Side chains for a minibinder against a DUF985 protein

The binder covers a surface where two tryptophans and nearby prolines lie beside a helix and the glycine-rich end of the chain. This surface belongs to the target, a DUF985 domain-containing protein from Russulaceae, and the binder is a 67-residue miniprotein. All structures and outcomes here are computational predictions, plausible but not verified by experiment.

Target sequence: MTATTTDELSFPRYVYKILSEEPPNPLSYNLPLTPLDKQDGFIHLSCGWRVPQTAALYFGSYTTIWLLRIDTSVAQAEDAHFKWGDPGCIHMYSHDETRWARMGDGVVVAVRKVEKGAEEEWGRLLNLVVEEGWLVGG

Starting binder sequence: NPPPIDYKYLVLQVDGITINVLVQVQGDKIRVYARTSKNHPVSDEIKEAIREFLKEKGLSDVEFKDL

Co-folded model of the target and the binder:
Amino acid sequence: MTATTTDELSFPRYVYKILSEEPPNPLSYNLPLTPLDKQDGFIHLSCGWRVPQTAALYFGSYTTIWLLRIDTSVAQAEDAHFKWGDPGCIHMYSHDETRWARMGDGVVVAVRKVEKGAEEEWGRLLNLVVEEGWLVGG
Amino acid sequence: NPPPIDYKYLVLQVDGITINVLVQVQGDKIRVYARTSKNHPVSDEIKEAIREFLKEKGLSDVEFKDL
């Protein structure tokens, strides 16, 4: 369904990666690929308003996650291009099909650790981060 | 083979409210996902404003969808 999204259409300036493992601090130039990204052949990202739902659907077993804010203009200036997946989901590719788009320091412009209690839901908590303006939709 | 899917991403202002709009075009079907910048559902009044905006851009007969 979503692999056919036309490239080069308007994308949000900021998009987000959700990690279940703490990234290096300070960030390395290249961050490790997740197992899902390796399996699928692209980096899975979410636009800001989709992050609460993505976390609720797939990260419910984690009480700590890290949100990486990615600047799409920096990424595109290097070598990245983007395709929409499911609504609000974004896939990042290198223009060189033998390589991965770089995700790391410079492309990632902010990191936010978020924690929840066992009884809390990511959807509600992360909607507060959207309302605060740290998760930017557009 | 299903028709390919194209997306357009728009940030609109409607009556002072910032709306994130994702327009999905698949064949002759046009689906619209819209949320406020605070990730709340849009009102029916705002949906009609978005519909008229899209109609002026040549995108008519759109269906609003939830995530």
């Amino acid at each position: 369904m979503t692999a056919t999204t036309t490239d080069e259409l308007s994308f949000p300036r900021y998009v987000y990666k959700i990690l279940s493992e703490e990234p290096p601090n300070p960030l390395s130039y290249n961050l490790p690929l997740t197992p899902l990204d390796k399996q699928d052949g692209f980096i899975h990202l979410s636009c800001g308003w989709r992050v609460p739902q993505t976390a609720a659907l797939y990260f419910g077993s984690y009480t700590t996650i890290w949100l990486l804010r990615i600047d799409t203009s920096v990424a595109q200036a290097e070598d990245a291009h983007f395709k929409w997946g499911d609504p609000g989901c974004i896939h990042m590719y290198s223009h060189d099909e033998t390589r991965w788009a770089r995700m790391g320091d410079g492309v990632v412009v902010a990191v936010r650790k978020v924690e929840k209690g066992a009884e809390e839901e990511w959807g509600r908590l992360l909607n507060l981060v959207v309302e605060e303006g740290w998760l930017v939709g557009g | 083979n299903p028709p390919p899917i194209d997306y357009k991403y728009l940030v609109l202002q409607v009556d002072g409210i910032t709306i994130n709009v994702l327009v999905q075009v698949q064949g002759d079907k046009i689906r619209v996902y819209a949320r406020t910048s605070k990730n709340h559902p849009v009102s029916d009044e705002i949906k009609e404003a978005i519909r008229e905006f899209l109609k002026e851009k040549g995108l008519s007969d759109v269906e609003f969808k939830d995530l």

In the starting model, the binder's Tyr7, Tyr9, Asn20, Leu22, Tyr33, Arg35 and Leu67 cover the patch around the target's Trp49, Trp84 and Pro87. A binder loop carrying Lys38, Asn39 and His40 reaches the target helix bearing Asn127, Val130 and Glu131. Each variant makes one replacement in the incumbent, the best design so far, and is compared with it.

1. What does Y9F do in the binder's first strand? The modelled interface is about as good as before. Tyr9 rests against the target's Pro12, Trp84 and Gly138 and hydrogen-bonds to the backbone of Gly137 and Gly138. Phenylalanine, lacking the hydroxyl, gives up those bonds but keeps the packing and adds side-chain and backbone contact with the target's Leu9. The hydroxyl seems dispensable here, and the starting design stays.

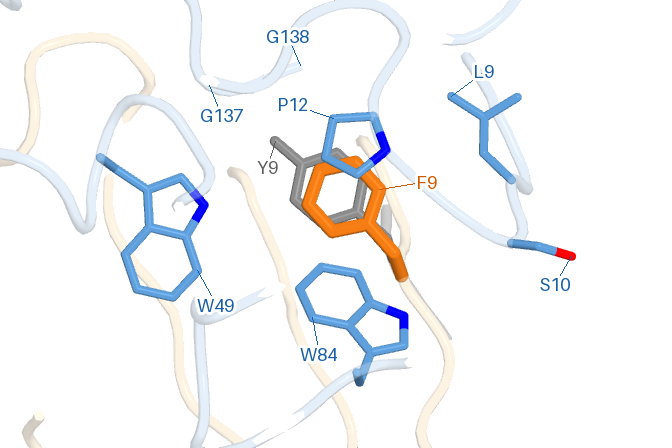
Y9F, with the old side chain in gray, the new one in orange and target residues, including Pro12, Trp84 and Gly138, in blue. Throughout, dashed lines are the polar contacts of just the one model drawn; the text goes by what most predictions agree on, which may be fewer bonds.

2. How does Y33M, in the third strand, fare? It makes no appreciable difference to predicted binding. Tyr33 touches the target's Pro87, whereas the flexible methionine lies against Trp49. The binder's Tyr9 gains a hydrogen bond to Trp49, but it loses Gly138, and Tyr7 loses its bond to the target's Gly85. These exchanges appear to cancel, and the replacement is not kept.

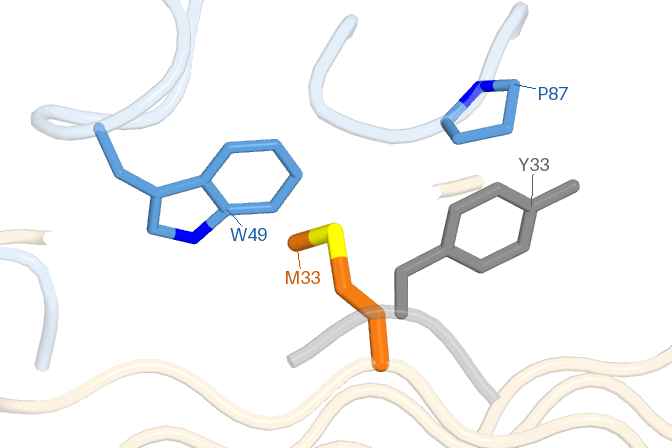
Y33M beside the target's Trp49 and Pro87.

3. What follows from N39H in the binder's loop? The variant is less likely to bind, by the model. Asn39 hydrogen-bonds to the target's Asn127 and the backbone of Trp49, while nestling against Trp49 and Val130. With histidine the model finds no reliable placement, so the new contacts are unknown. A larger ring may be unable to reproduce the amide's bonding geometry. Asn39 remains.

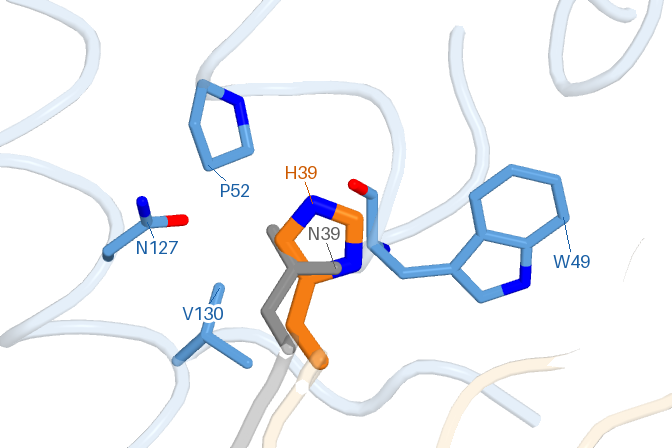
N39H near the target's Trp49, Asn127 and Val130.

4. Does P4L, near the binder's N terminus, matter? The prediction is essentially unchanged. Neither proline nor leucine makes lasting contact with the target, so the new hydrophobic side chain presumably has nothing to cover. The incumbent stands.

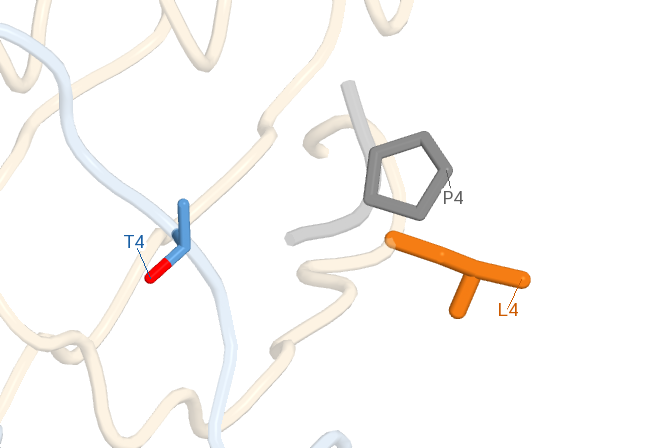
P4L, shown with the target's Thr4.

5. What happens with Y9W? Predicted binding stays about level. Tryptophan retains tyrosine's contacts with the target's Pro12, Trp84 and Gly138, spreads onto Cys47, Trp49 and Gly137, and pairs its backbone with Leu9. It does not keep the hydrogen bonds to the two glycines. The site evidently has room for a larger aromatic ring without rewarding it, and Tyr9 stays.

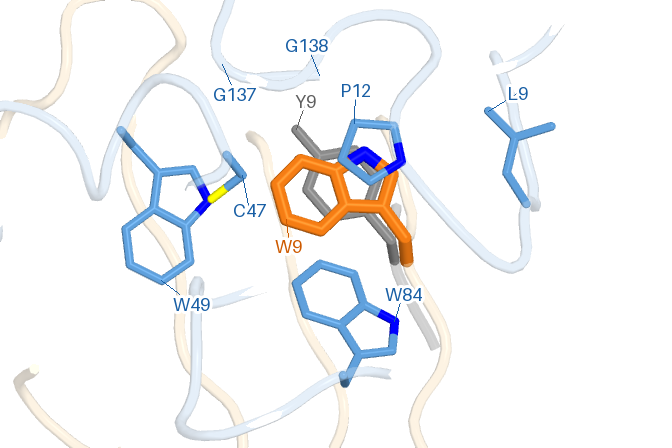
Y9W among the target's Pro12, Cys47, Trp49 and Trp84.

6. What is the effect of V11I, further along the first strand? The modelled interface improves greatly. Val11 only grazes the target's Gly138, but Ile11 packs against Asp7 and forms backbone hydrogen bonds with Thr6 and Asp7, pairing the binder's strand with the target's N-terminal strand. The binder's Tyr9 trades its hold on Gly138 for a hydrogen bond to Trp49, and Arg35 leaves Trp49. One extra methylene cannot make backbone bonds itself, so it probably favors an arrangement in which the strands line up. This variant becomes the incumbent.

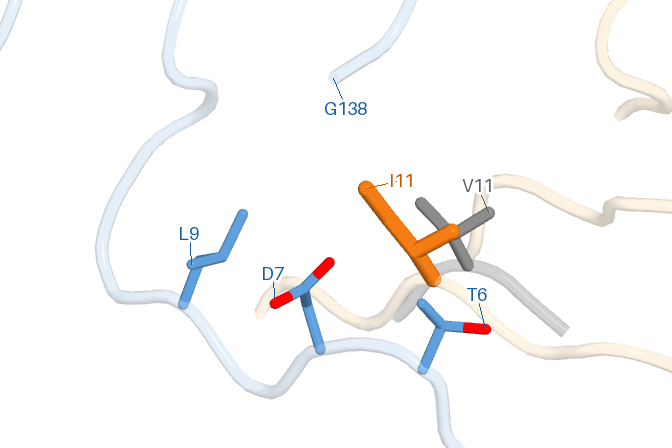
V11I with the target's Thr6, Asp7, Leu9 and Gly138.

7. What does L67D do at the binder's C terminus? It is expected to hurt badly. Leu67 lies on the target's Trp49, while aspartate merely brushes Gln53. The binder's Tyr9 and Asn20 also lose Trp49, with Tyr9 returning to Gly138. A short, charged side chain is a poor cover for an indole ring, which likely explains the loss. Leucine is retained.

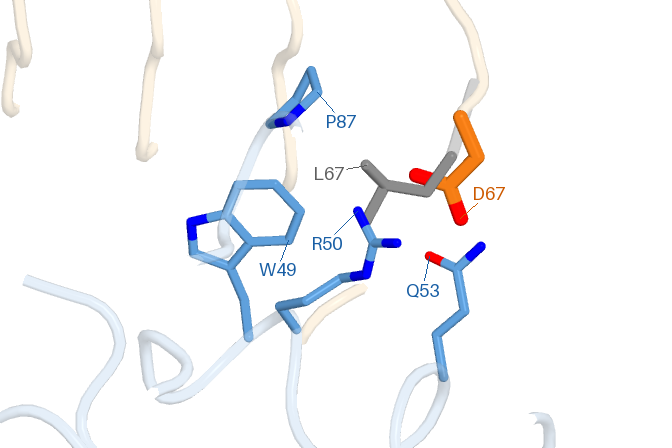
L67D near the target's Trp49, Gln53 and Pro87.

8. How does S37T in the binder's loop turn out? The modelled interface deteriorates. Serine and threonine both make only glancing contact with the target's Val130, so the contacts do not explain the result. A branched side chain might disturb the loop's shape, but that is conjecture. Ser37 stays.

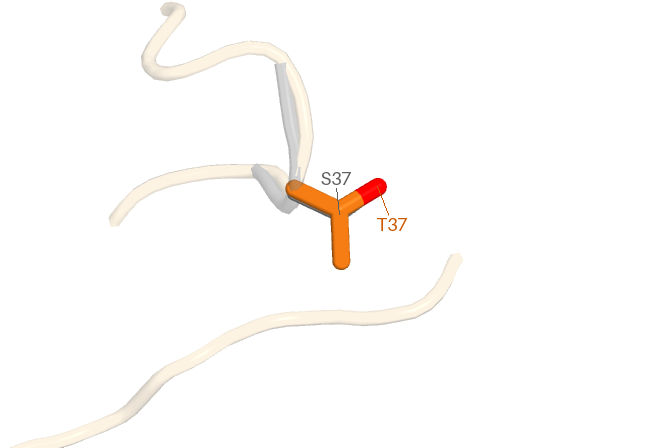
S37T, with no target residue close enough to be drawn.

9. What comes of K38H, one position along? By the model, binding becomes much less likely. Lys38 lies along the target's Glu131 and hydrogen-bonds to its backbone, whereas the histidine variant yields no dependable arrangement to inspect. Histidine is shorter and mostly uncharged, so it may lack the reach and charge that suit this acidic spot. The incumbent keeps lysine.

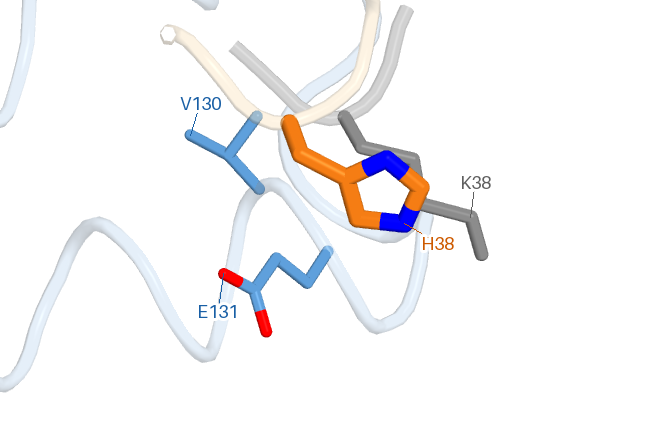
K38H beside the target's Val130 and Glu131.

10. What does Y9R do to the incumbent, which carries Ile11? The modelled interface deteriorates sharply. Arginine preserves tyrosine's contacts with the target's Leu9, Pro12 and Trp84 and the bond to Gly137, and it reaches Gly138. However, it neither packs against Trp49 nor hydrogen-bonds to it, and the binder's Lys57 loses a salt bridge to the target's Glu8. A charged, flexible chain seems a poor substitute for a ring in this largely nonpolar site. Tyr9 is kept.

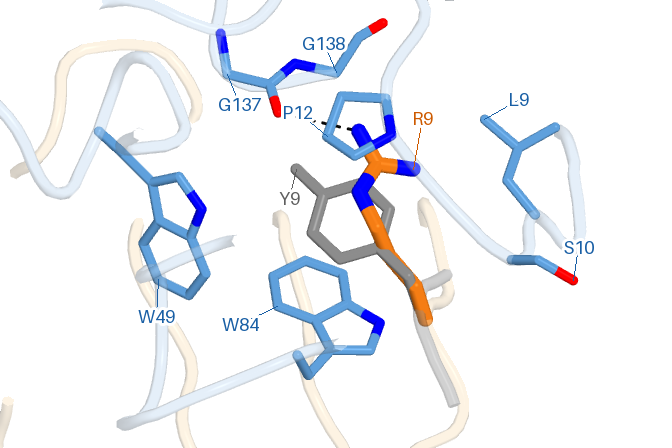
Y9R among the target's Leu9, Pro12, Trp49 and Trp84.

11. How does L12Y, in the first strand, affect the design? It is expected to hurt considerably. Leu12 sits against the target's Thr5, but tyrosine only skims Thr5 and Thr6. The binder's Ile11 slips from Asp7 toward Gly138 and Tyr9 loses Trp49, while Asp15 and Asn20 find new bonds to the backbone of the target's Thr2 and Gly138, respectively. The bulky ring probably unsettles the fit between the strands, and Leu12 remains.

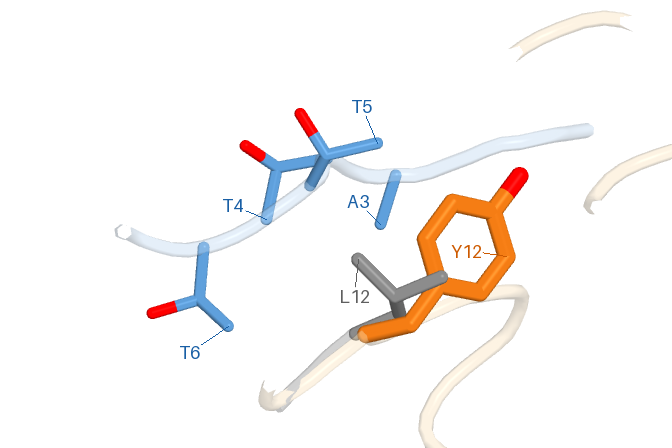
L12Y alongside the target's Ala3, Thr4, Thr5 and Thr6.

12. What is the result of N39L? This variant is far less likely to bind, by the model. Leucine keeps asparagine's packing against the target's Trp49 and Val130 and adds Gly48, Leu135 and Val136, but it cannot form the hydrogen bonds to Trp49 and Asn127. The binder's Tyr9 also loses Trp49, and Lys38 no longer lies along Glu131. Taken with the histidine variant, this suggests that a small, well-placed amide matters more than added bulk. Asn39 stays.

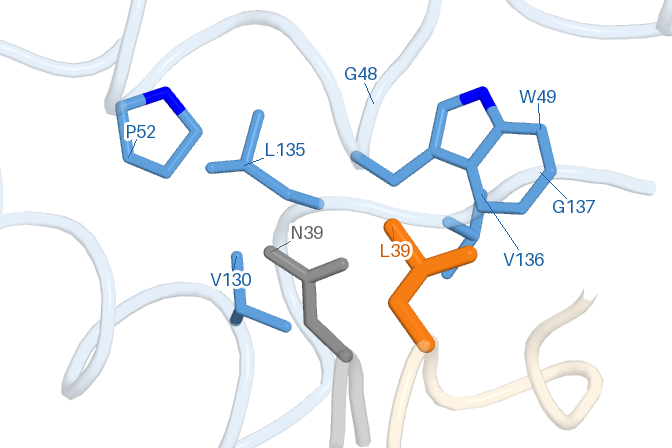
N39L among the target's Gly48, Trp49, Val130, Leu135 and Val136.

13. What does Q13E do in the first strand? It is expected to help. Gln13 pairs its backbone with the target's Thr4 and also hydrogen-bonds to Thr6. Glutamate keeps the backbone pairing and drops the bond to Thr6, so the contacts do not account for the gain, though the added negative charge may play a part. The new incumbent carries both Ile11 and Glu13.

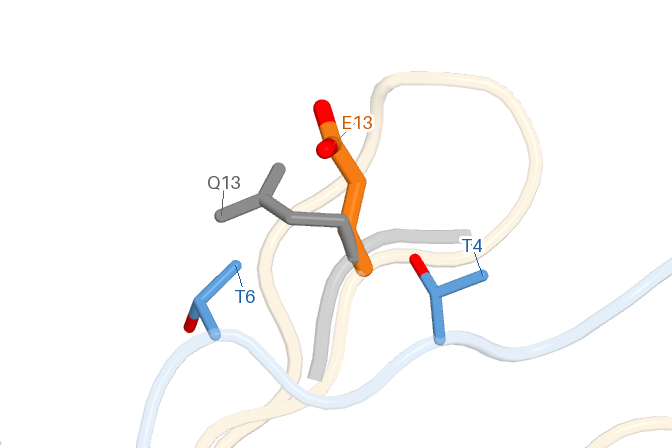
Q13E opposite the target's Thr4 and Thr6.

14. How does Y9M fare in this incumbent? Predicted binding falls steeply. Methionine holds on to the target's Leu9, Pro12 and Trp84 and touches Gly138, but it loses tyrosine's contacts with Trp49 and the hydrogen bond to Gly137. Since both methionine and arginine hurt, while phenylalanine and tryptophan are tolerated, an aromatic ring seems to be what counts, although those two rings were tried only in the starting design. Tyr9 is retained.

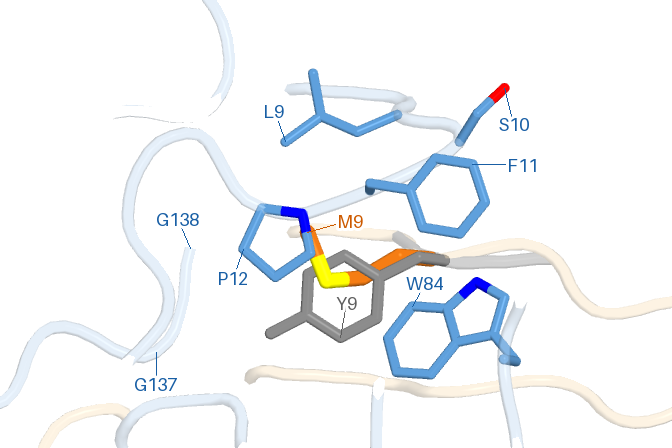
Y9M with the target's Leu9, Pro12, Trp84 and Gly138.

15. What happens with L10G in the first strand? The modelled interface deteriorates severely. Leu10 rests on the target's Glu8, and glycine, having no side chain, scarcely meets Asp7. The binder's Ile11 loses its packing on Asp7 and Tyr9 loses Trp49, while Ile11 and Asn20 turn to Gly138. Glycine's flexibility probably loosens the strand in addition to removing a contact. The incumbent is unchanged.

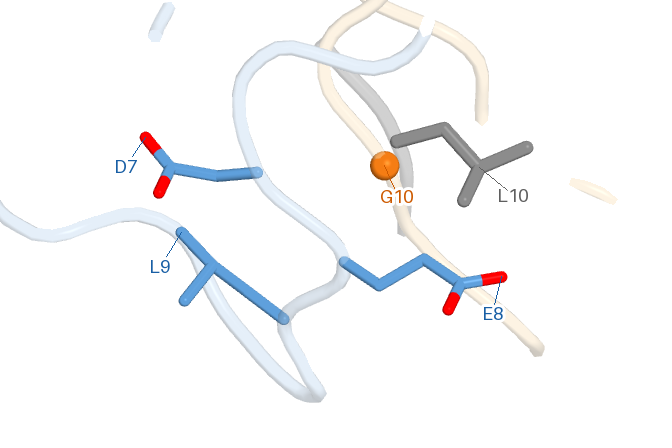
L10G opposite the target's Asp7, Glu8 and Leu9.

16. What does N20Y do in the second strand? The variant is more likely to bind, by the model. Asn20 touches only the target's Trp49, whereas tyrosine spans Trp49, Gly137 and Gly138, and the binder's Arg35 regains contact with Trp49. A flat ring can lie close to glycine backbone, which plausibly lets it cover surface that asparagine leaves open. The replacement is kept.

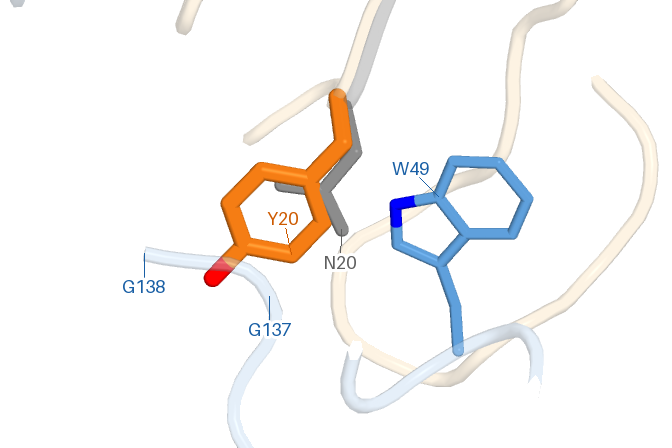
N20Y against the target's Trp49, Gly137 and Gly138.

The best design overall combines V11I, Q13E and N20Y. It is predicted to bind far better than the starting design, and the model is confident of its interface.

Final binder sequence: NPPPIDYKYLILEVDGITIYVLVQVQGDKIRVYARTSKNHPVSDEIKEAIREFLKEKGLSDVEFKDL

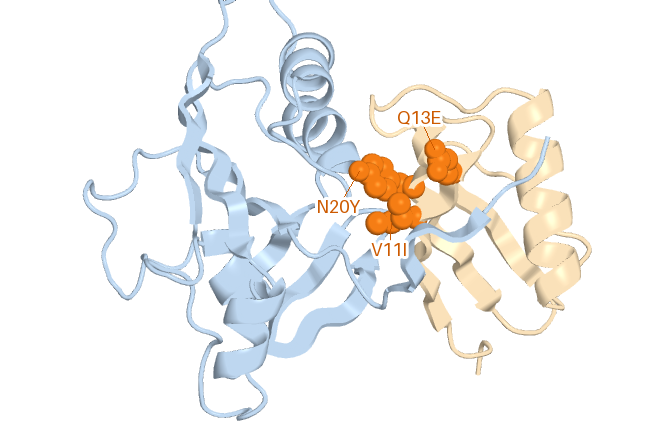
The whole final complex, with the target in pale blue, the binder in pale orange and the side chains that differ from the start as orange spheres.

For this target, the predictions favor a binder strand that pairs with the target's N-terminal strand, through the backbone of binder positions 9, 11 and 13. Isoleucine at 11 brings the largest predicted gain, leucines at 10 and 12 support the pairing, and glutamate is preferred to glutamine at 13. In the final model, the binder's Val14, Asp15, Glu45, Ala49 and Phe53 also gather around the target's first few residues, though their contributions are untested.

The predictions also favor good cover for the patch around the target's Trp49 and Trp84, with an aromatic ring at binder position 9, tyrosine at 20 and a hydrophobic leucine at 67. In the binder's loop, they favor serine at 37, lysine at 38 against the target's Glu131, and asparagine at 39 bridging the target's Trp49 and Asn127. Positions 4 and 33 each tolerate the one replacement tried. The choices to avoid are arginine or methionine at 9, glycine at 10, tyrosine at 12, aspartate at 67, and the threonine, histidine and leucine replacements in the loop from 37 to 39.